# Editing a helical minibinder against a DUF493 protein

The target, a DUF493 domain-containing protein from Thermodesulfobacteriota: MMKVLQSDREGTLQEYPCDYMFKAFGPSEPHHNFVHKVHKAVNEILPVSRDALKQRPSSKGAYLCVSVVTYLHNEQQRQRIYQALQNIDGLKYLL

The starting binder, 65 residues long: SEEEVDELIDLAYEAMLEGDIGRLRRILERLEREYAENGASMSPHLRRNVRITIERIRKFLAERQ

Backbone model:
Amino acid sequence: MMKVLQSDREGTLQEYPCDYMFKAFGPSEPHHNFVHKVHKAVNEILPVSRDALKQRPSSKGAYLCVSVVTYLHNEQQRQRIYQALQNIDGLKYLL
Amino acid sequence: SEEEVDELIDLAYEAMLEGDIGRLRRILERLEREYAENGASMSPHLRRNVRITIERIRKFLAERQ
């Protein structure tokens, strides 16, 4: 079951522009290309260097956490990035 | 340090994915302590991620009752 964004609450960030960290947990096996898919999804809405992505494999190597801090200008960018990340096959959690 | 708290968040999601309830309860206690002691001085996005993660752990554990 896919984990849900909390983007439709009144708890969304009201202070733009802001730094915002996206974290996505997904498959670690190289053939999934998870880091590439996260980069592509974010970059389509806000250009980021591949070097801006931080990745950390799980202790046993079954999962990969990919983090990226972006400089968001408005709520629409945040929502578009979440929507793009949600579409990645194999996504486990999204913050 | 903020990096240590960020790593603790990652470990929480790992524990939830693996179903490691004992480890998850220990991580929850550490996150709650970090938030209580250092929450005001955390960057906004880290504070948000800690709060969301605590809430998700609590819901995860409640579902196992």
């Amino acid at each position: 079951m896919m984990k849900v964004l909390q983007s439709d609450r009144e708890g969304t960030l009201q202070e733009y522009p802001c730094d915002y960290m996206f974290k996505a947990f997904g498959p670690s096996e190289p053939h999934h290309n998870f880091v590439h898919k996260v980069h592509k999804a974010v970059n389509e809405i806000l250009p980021v260097s591949r070097d801006a992505l931080k990745q950390r494999p799980s202790s046993k190597g079954a999962y990969l956490c990919v983090s990226v801090v972006t400089y968001l200008h408005n709520e629409q960018q945040r929502q578009r990035i979440y929507q793009a990340l949600q579409n990645i096959d194999g996504l486990k959690y999204l913050l | 340090s903020e990096e240590e708290v960020d790593e603790l968040i990652d470990l929480a999601y790992e524990a939830m994915l693996e179903g490691d309830i004992g480890r998850l309860r220990r991580i929850l206690e550490r996150l709650e302590r970090e938030y209580a002691e250092n929450g005001a001085s955390m960057s906004p996005h880290l504070r948000r991620n800690v709060r969301i993660t605590i809430e998700r752990i609590r819901k995860f554990l409640a579902e196992r009752q």

The site lies mostly on the target's strands, where hydrophobic Phe25, Tyr63, Tyr93 and Leu95 sit alongside positively charged Lys23 and Arg56 and a loop carrying Ser58, Ser59 and Lys60. The binder meets this surface with helices 1 and 3.

All structures and binding effects here are computed rather than measured. Each design is made from the template, meaning the best design so far.

## 1. E14K

Problem: What does the charge reversal E14K do in helix 1?

Solution: It is predicted to diminish binding sharply, so the starting design remains the template. Glu14 rests against target Ser58 and Ser59, hydrogen-bonding to the latter's side chain and backbone. Lys14 finds no stable partner, and the binder docks differently. Lysine cannot accept hydrogen bonds, and its charge probably suits this basic region poorly.

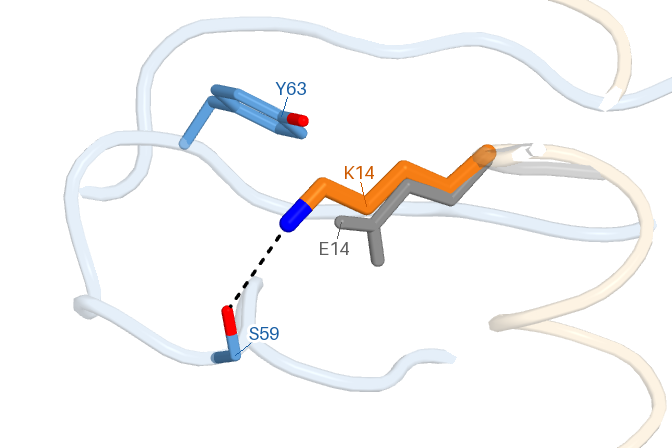
E14K near target Ser59 and Tyr63, with the old binder laid onto the new pose (old side chain gray, new one orange, target residues blue). Only one of the repeated predictions is pictured each time, with dashes for its possible hydrogen bonds; some don't hold up in repeat predictions, and the text doesn't count them.

## 2. H45W

Problem: How does a larger ring in helix 3, H45W, fare?

Solution: The predicted effect is neutral, and the edit is dropped. His45 lies against target Asp19 and Met21, whereas Trp45 lies against Tyr20 and Met21. Trading one neighbour for another appears to gain nothing.

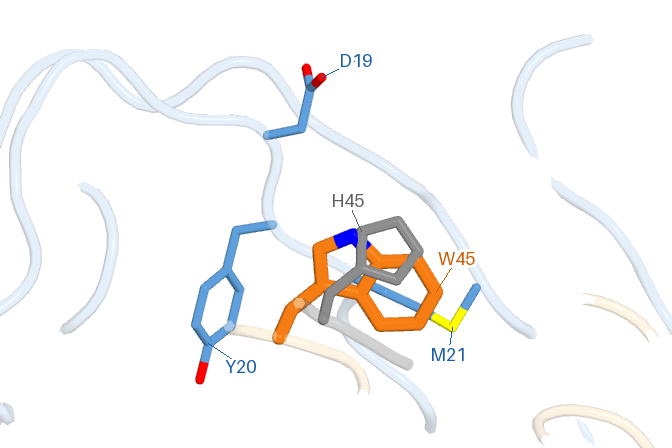
H45W beside target Asp19, Tyr20 and Met21.

## 3. M16L+N49E

Problem: What follows from M16L+N49E, in helices 1 and 3?

Solution: The pair underperforms in silico and is set aside. Leu16 settles against target Tyr93, which Met16 only grazes, while Glu49 keeps Asn49's contact with target Leu95. The binder shifts, gaining a hydrogen bond from His45 to the target's Met21 backbone, but Asp10 loses contact with target Phe25 and Cys65. A charge beside leucine may be costly, though either edit could be responsible.

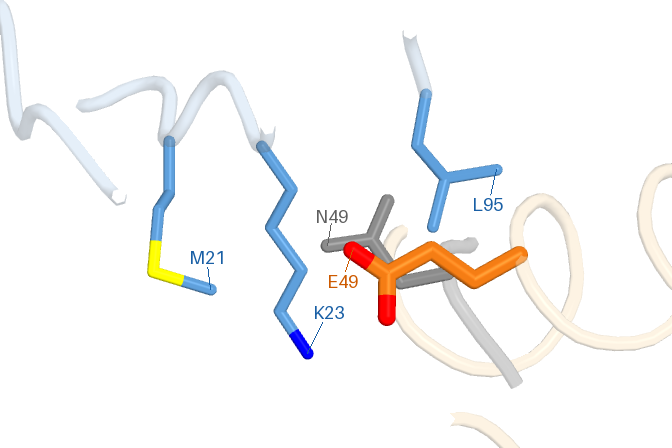
N49E with target Met21, Lys23 and Leu95.

## 4. R48Y

Problem: Does R48Y, removing a charge from helix 3, matter?

Solution: The modelled interaction stays about as strong, and the template stands. Arg48 hydrogen-bonds to target Tyr20 but sits near the like charge of target Arg78. Tyr48 instead meets target Leu5 and Gln6. As the binder shifts, Glu14 and Glu18 gain polar contacts while Asp10 loses packing, changes that may cancel.

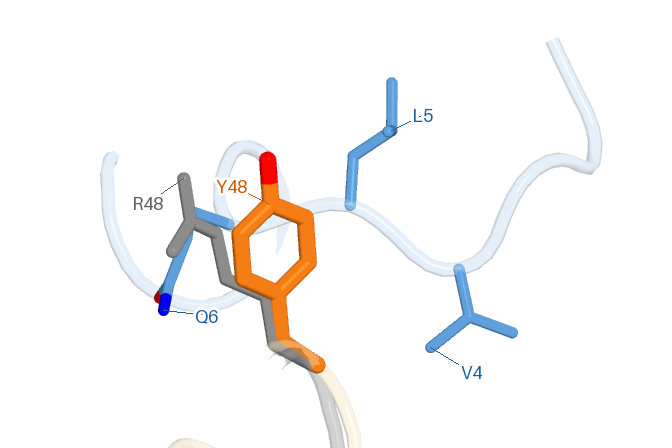
R48Y near target Val4, Leu5 and Gln6, with the old binder laid onto the new pose.

## 5. L11Q+R56W

Problem: What happens with L11Q+R56W, in helices 1 and 3?

Solution: Predicted binding hardly moves, and neither edit is kept. Gln11 loses Leu11's faint contact with target Ser59. The binder's Arg56 hydrogen-bonds to the backbone of target Leu94, whereas Trp56 merely brushes target Lys3, Val4 and Leu5. New contacts from His45 to target Tyr20 and Met21 may compensate.

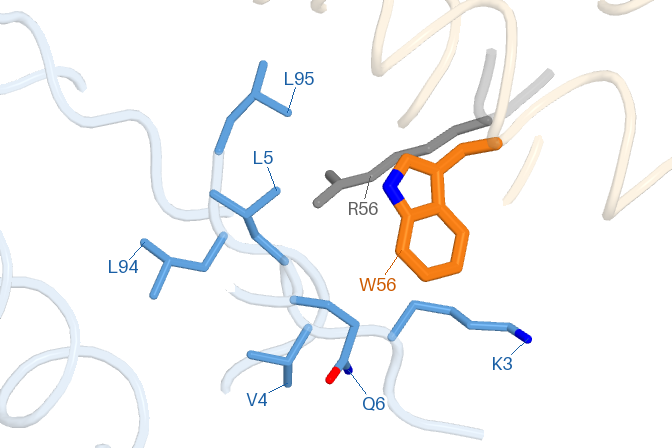
R56W with target Lys3, Val4, Leu5 and Leu94.

## 6. E7D

Problem: What comes of E7D, which shortens an acid in helix 1?

Solution: It outperforms the template in silico and replaces it. Glu7 scarcely meets target Arg56, but Asp7, one carbon shorter, forms a salt bridge with it. Glu18 and His45 also gain hydrogen bonds to the target backbone at Lys60 and Met21, respectively, although Asp10 loses packing against target Phe25 and Cys65. The benefit may come from this wider adjustment as much as from the bridge.

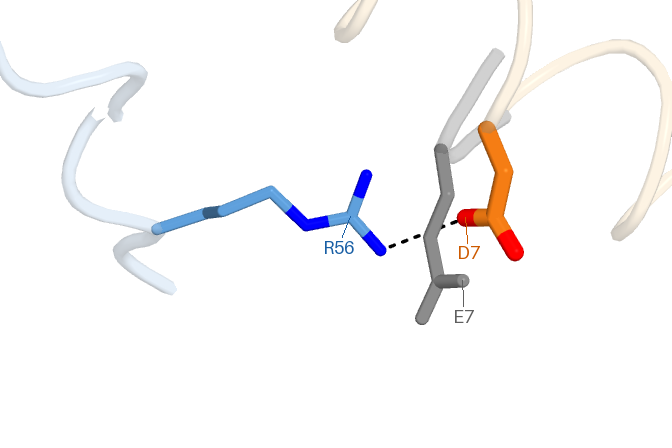
E7D beside target Arg56.

## 7. H45Y+N49V

Problem: How does helix 3 respond to H45Y+N49V?

Solution: The modelled interaction gets much weaker, so both edits are discarded. Tyr45 preserves histidine's contact with target Tyr20 and its hydrogen bond to the Met21 backbone, but no longer packs against Met21. Val49 hardly reaches target Leu95, which the binder's Ile52 also leaves. Looser packing along helix 3 may explain the drop, but the two edits' shares are unknown.

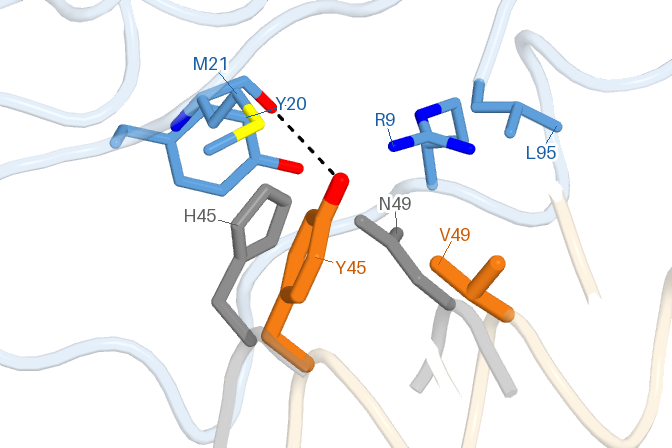
H45Y+N49V with target Arg9, Tyr20, Met21 and Leu95.

## 8. R23L+E55K

Problem: What is the effect of R23L+E55K, in helices 2 and 3?

Solution: The pair roughly ties with the template in silico and is not adopted. The binder's Arg23 and Glu55 only skim target Ser59 and Leu5, respectively, and neither replacement holds a lasting contact. Both positions seem peripheral.

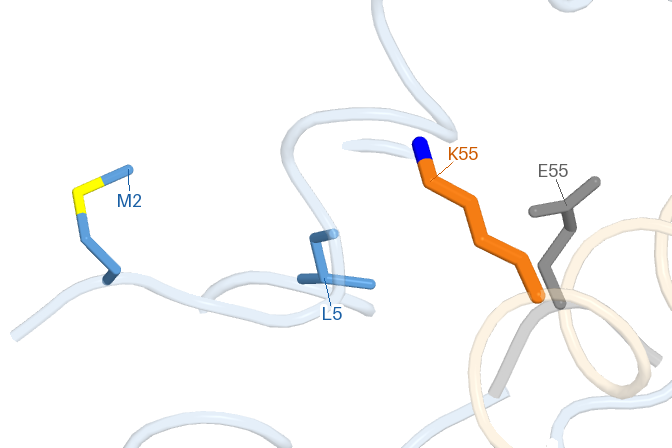
E55K near target Met2 and Leu5.

## 9. E14L+I57A

Problem: Where does E14L+I57A, in helices 1 and 3, lead?

Solution: The pair is predicted to boost binding and joins E7D in the template. Leu14 gives up glutamate's hydrogen bonds to target Ser59 and nestles among target Phe25, Arg56, Ser58, Tyr63 and Leu64. The binder's Glu18 now packs against both loop serines. Position 57 has no persistent target contact as either isoleucine or alanine. Covering the hydrophobic patch with leucine is the likelier explanation, though neither edit is tested alone.

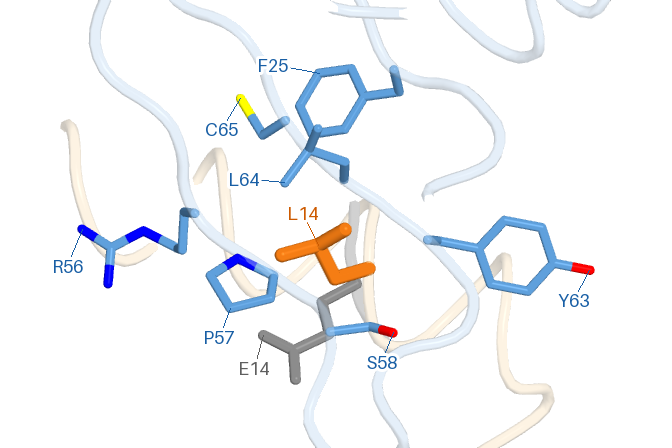
E14L among target Phe25, Arg56, Ser58, Tyr63 and Leu64.

## 10. D10L

Problem: What if D10L turns another helix 1 acid into leucine?

Solution: The predicted effect is strongly negative, and Asp10 stays. Aspartate forms salt bridges with both target Lys23 and Arg56. Leucine retains the packing against target Arg56 and Cys65 but loses both bridges, and the binder's Ile9 parts from target Lys23. This spot appears to need a negative charge between the two basic side chains.

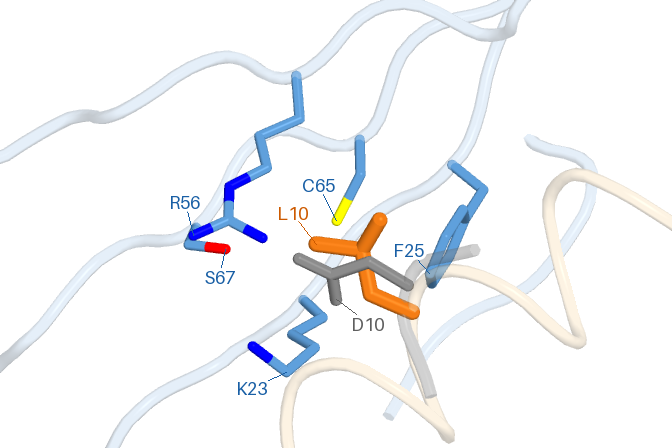
D10L with target Lys23, Phe25, Arg56 and Cys65.

## 11. Y13Q

Problem: How does Y13Q, removing a ring from helix 1, compare?

Solution: It performs about equally in silico, leaving the template unchanged. Tyr13 covers target Phe25, Tyr93 and Leu95, and Gln13 still reaches the first two. Small gains elsewhere, including a salt bridge from Asp6 to target Lys54, may offset the lost ring.

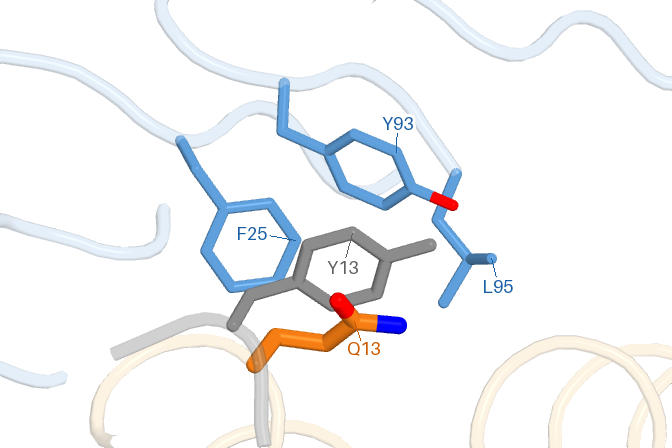
Y13Q against target Phe25, Tyr93 and Leu95.

## 12. D7L+R48P

Problem: What does D7L+R48P do by removing a charge from each contacting helix?

Solution: It is expected neither to help nor to hurt, and is not carried forward. Leu7 replaces the salt bridge to target Arg56 with packing. Pro48 escapes the like charge of target Arg78 and touches target Arg9, to which Asn49 now hydrogen-bonds. Either Asp7's bridge is dispensable here or the helix 3 changes mask its loss.

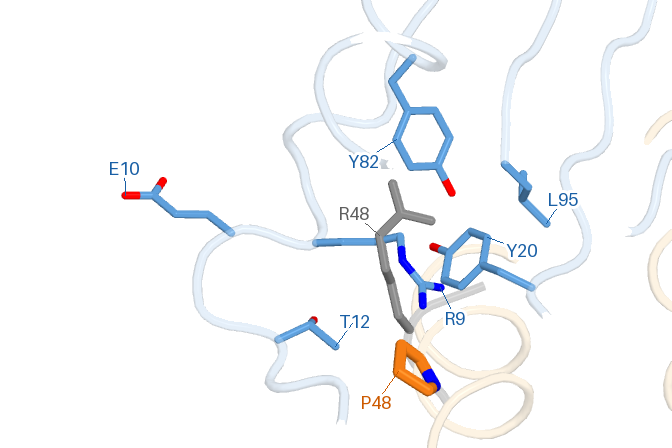
R48P near target Arg9, Glu10, Thr12 and Tyr20.

## 13. D10W+R48K

Problem: How does D10W+R48K, in helices 1 and 3, turn out?

Solution: It underperforms by a wide margin in silico and is rejected. Trp10 still lies against target Arg56 and Cys65, but the salt bridges to target Lys23 and Arg56 vanish, as does Asp7's bridge. Lys48, like arginine, remains near target Arg78. Given the result of D10L alone, losing Asp10 is the probable cause.

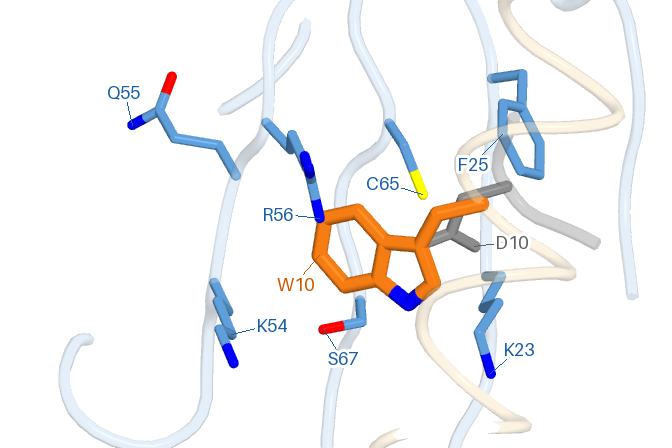
D10W with target Lys23, Phe25, Arg56 and Cys65.

## 14. R48D

Problem: What results from reversing a helix 3 charge with R48D?

Solution: Modelled binding is essentially unchanged, so Arg48 remains. Asp48 exchanges a possible repulsion from target Arg78 for a salt bridge with target Arg9, which the binder's Asn49 and Ile52 also engage. These favorable-looking contacts do not explain the flat result.

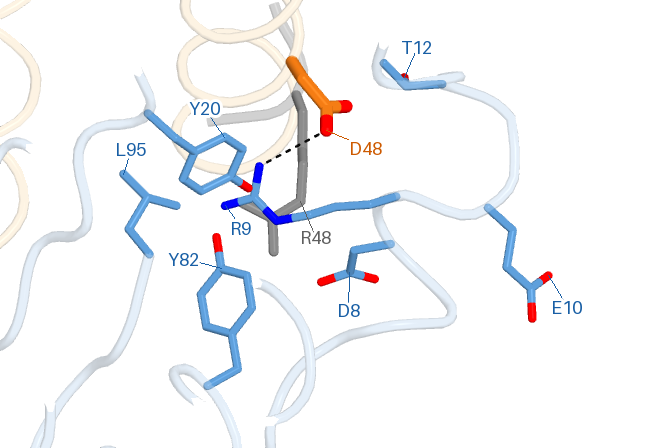
R48D near target Asp8, Arg9, Glu10 and Tyr20.

## 15. D6W+L14Q

Problem: What happens when helix 1 carries D6W+L14Q?

Solution: The modelled interaction gets weaker, and the template is retained. Trp6 leans on target Met21 and Lys23 but forfeits Asp6's salt bridge to that lysine. Gln14 keeps contact with target Phe25, Arg56 and Ser58 and hydrogen-bonds to the Arg56 backbone, yet lacks leucine's contacts with target Tyr63 and Leu64. The lost bridge, the reduced hydrophobic cover or both could be responsible.

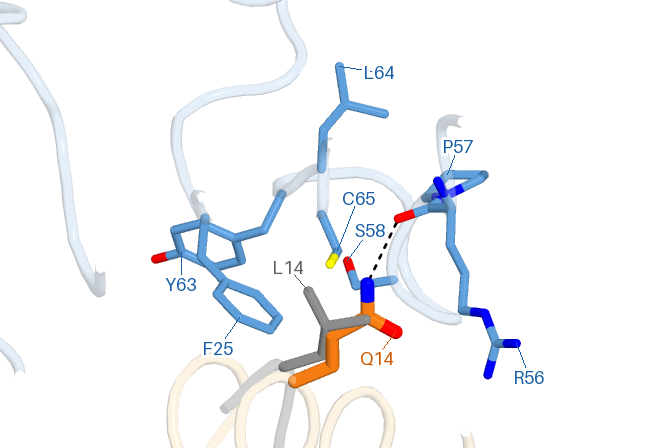
L14Q among target Phe25, Arg56, Ser58, Tyr63 and Leu64.

## 16. G19K

Problem: Does G19K, in the loop after helix 1, make a difference?

Solution: The predicted effect is negligible, and Gly19 stays. Neither glycine nor lysine makes a sustained contact with the target, so the added charge presumably has little to act on.

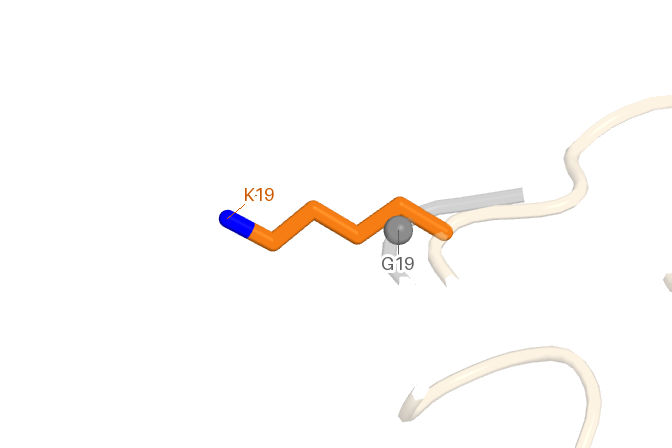
G19K, with no target residue close enough to be drawn.

## 17. N49W

Problem: What does the added bulk of N49W bring to helix 3?

Solution: The design is about level with the template in silico and does not replace it. Trp49 rests on target Leu95, as Asn49 does. The binder's Ile52 loses its own contact with that leucine while helix 1 gains some packing, suggesting room for bulk but no net reward.

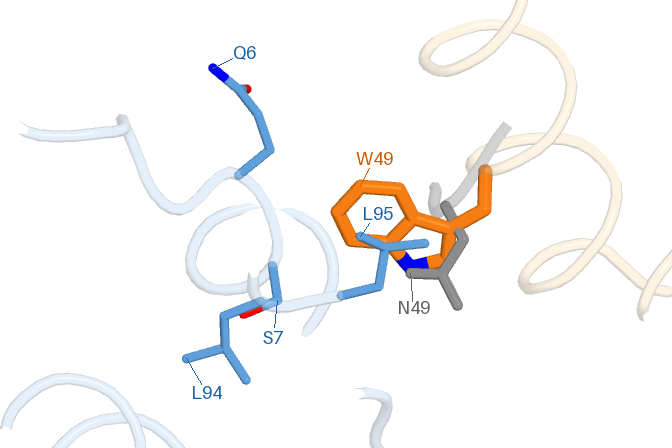
N49W with target Gln6, Ser7, Leu94 and Leu95.

## 18. D7A+E18R

Problem: What follows when D7A+E18R replaces two acids in helix 1?

Solution: The pair is expected to hurt binding severely and is dropped. No reliable docked structure emerges, so the new contacts are unknown. In the template, Asp7 pairs with target Arg56, and Glu18 hydrogen-bonds to target Ser58, Ser59 and the Lys60 backbone. Removing both acids and adding a positive charge plausibly clashes with this basic surface, though neither edit can be singled out.

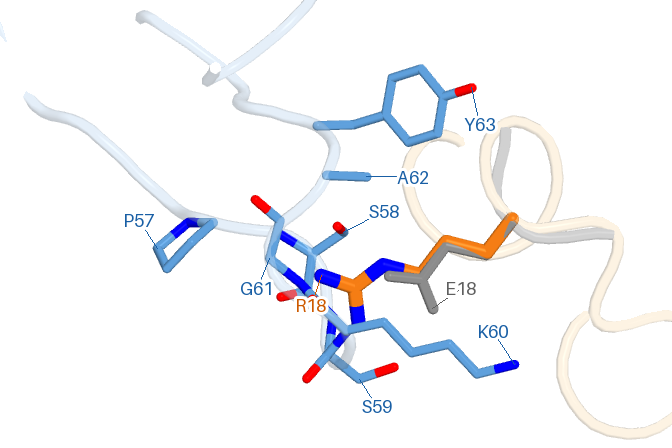
E18R near target Ser58, Ser59, Lys60 and Gly61, with the variant laid onto the earlier design's pose.

## What does this target want from a binder?

The best overall is design 9, which carries E7D+E14L+I57A, far outperforms the start in silico and has a confidently predicted interface.

Its sequence: SEEEVDDLIDLAYLAMLEGDIGRLRRILERLEREYAENGASMSPHLRRNVRITIERARKFLAERQ

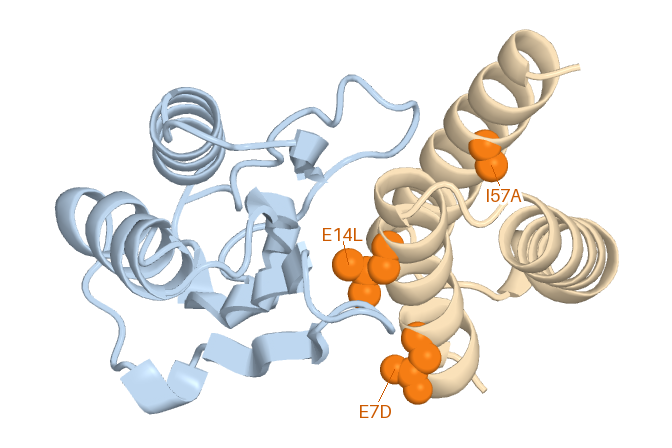
The whole final complex, with the target pale blue, the binder pale orange and the side chains that differ from the start as orange spheres.

The predictions favor a helix 1 that combines acids with hydrophobic packing. The clearest case is Asp10, bridging target Lys23 and Arg56. Aspartate is preferred to glutamate at position 7, although leucine is tolerated there alongside R48P. Paired edits also point, less conclusively, to Asp6 beside target Lys23, Leu14 against target Phe25 and Tyr63, and Glu18 at the target's serine loop. The binder's Ile9, Tyr13 and Leu17 complete this face, with glutamine an acceptable substitute at 13.

On helix 3, the predictions favor keeping His45 against target Tyr20 and Met21, and Asn49 against target Leu95. Tryptophan is tolerated at either position. Binder position 48 accepts varied chemistry, and the edits tried at 11, 19, 23, 55 and 56 make little computed difference.

The changes to avoid, by these predictions, are hydrophobic replacements for Asp10, lysine at 14, and the pairs M16L+N49E, H45Y+N49V, D6W+L14Q and D7A+E18R.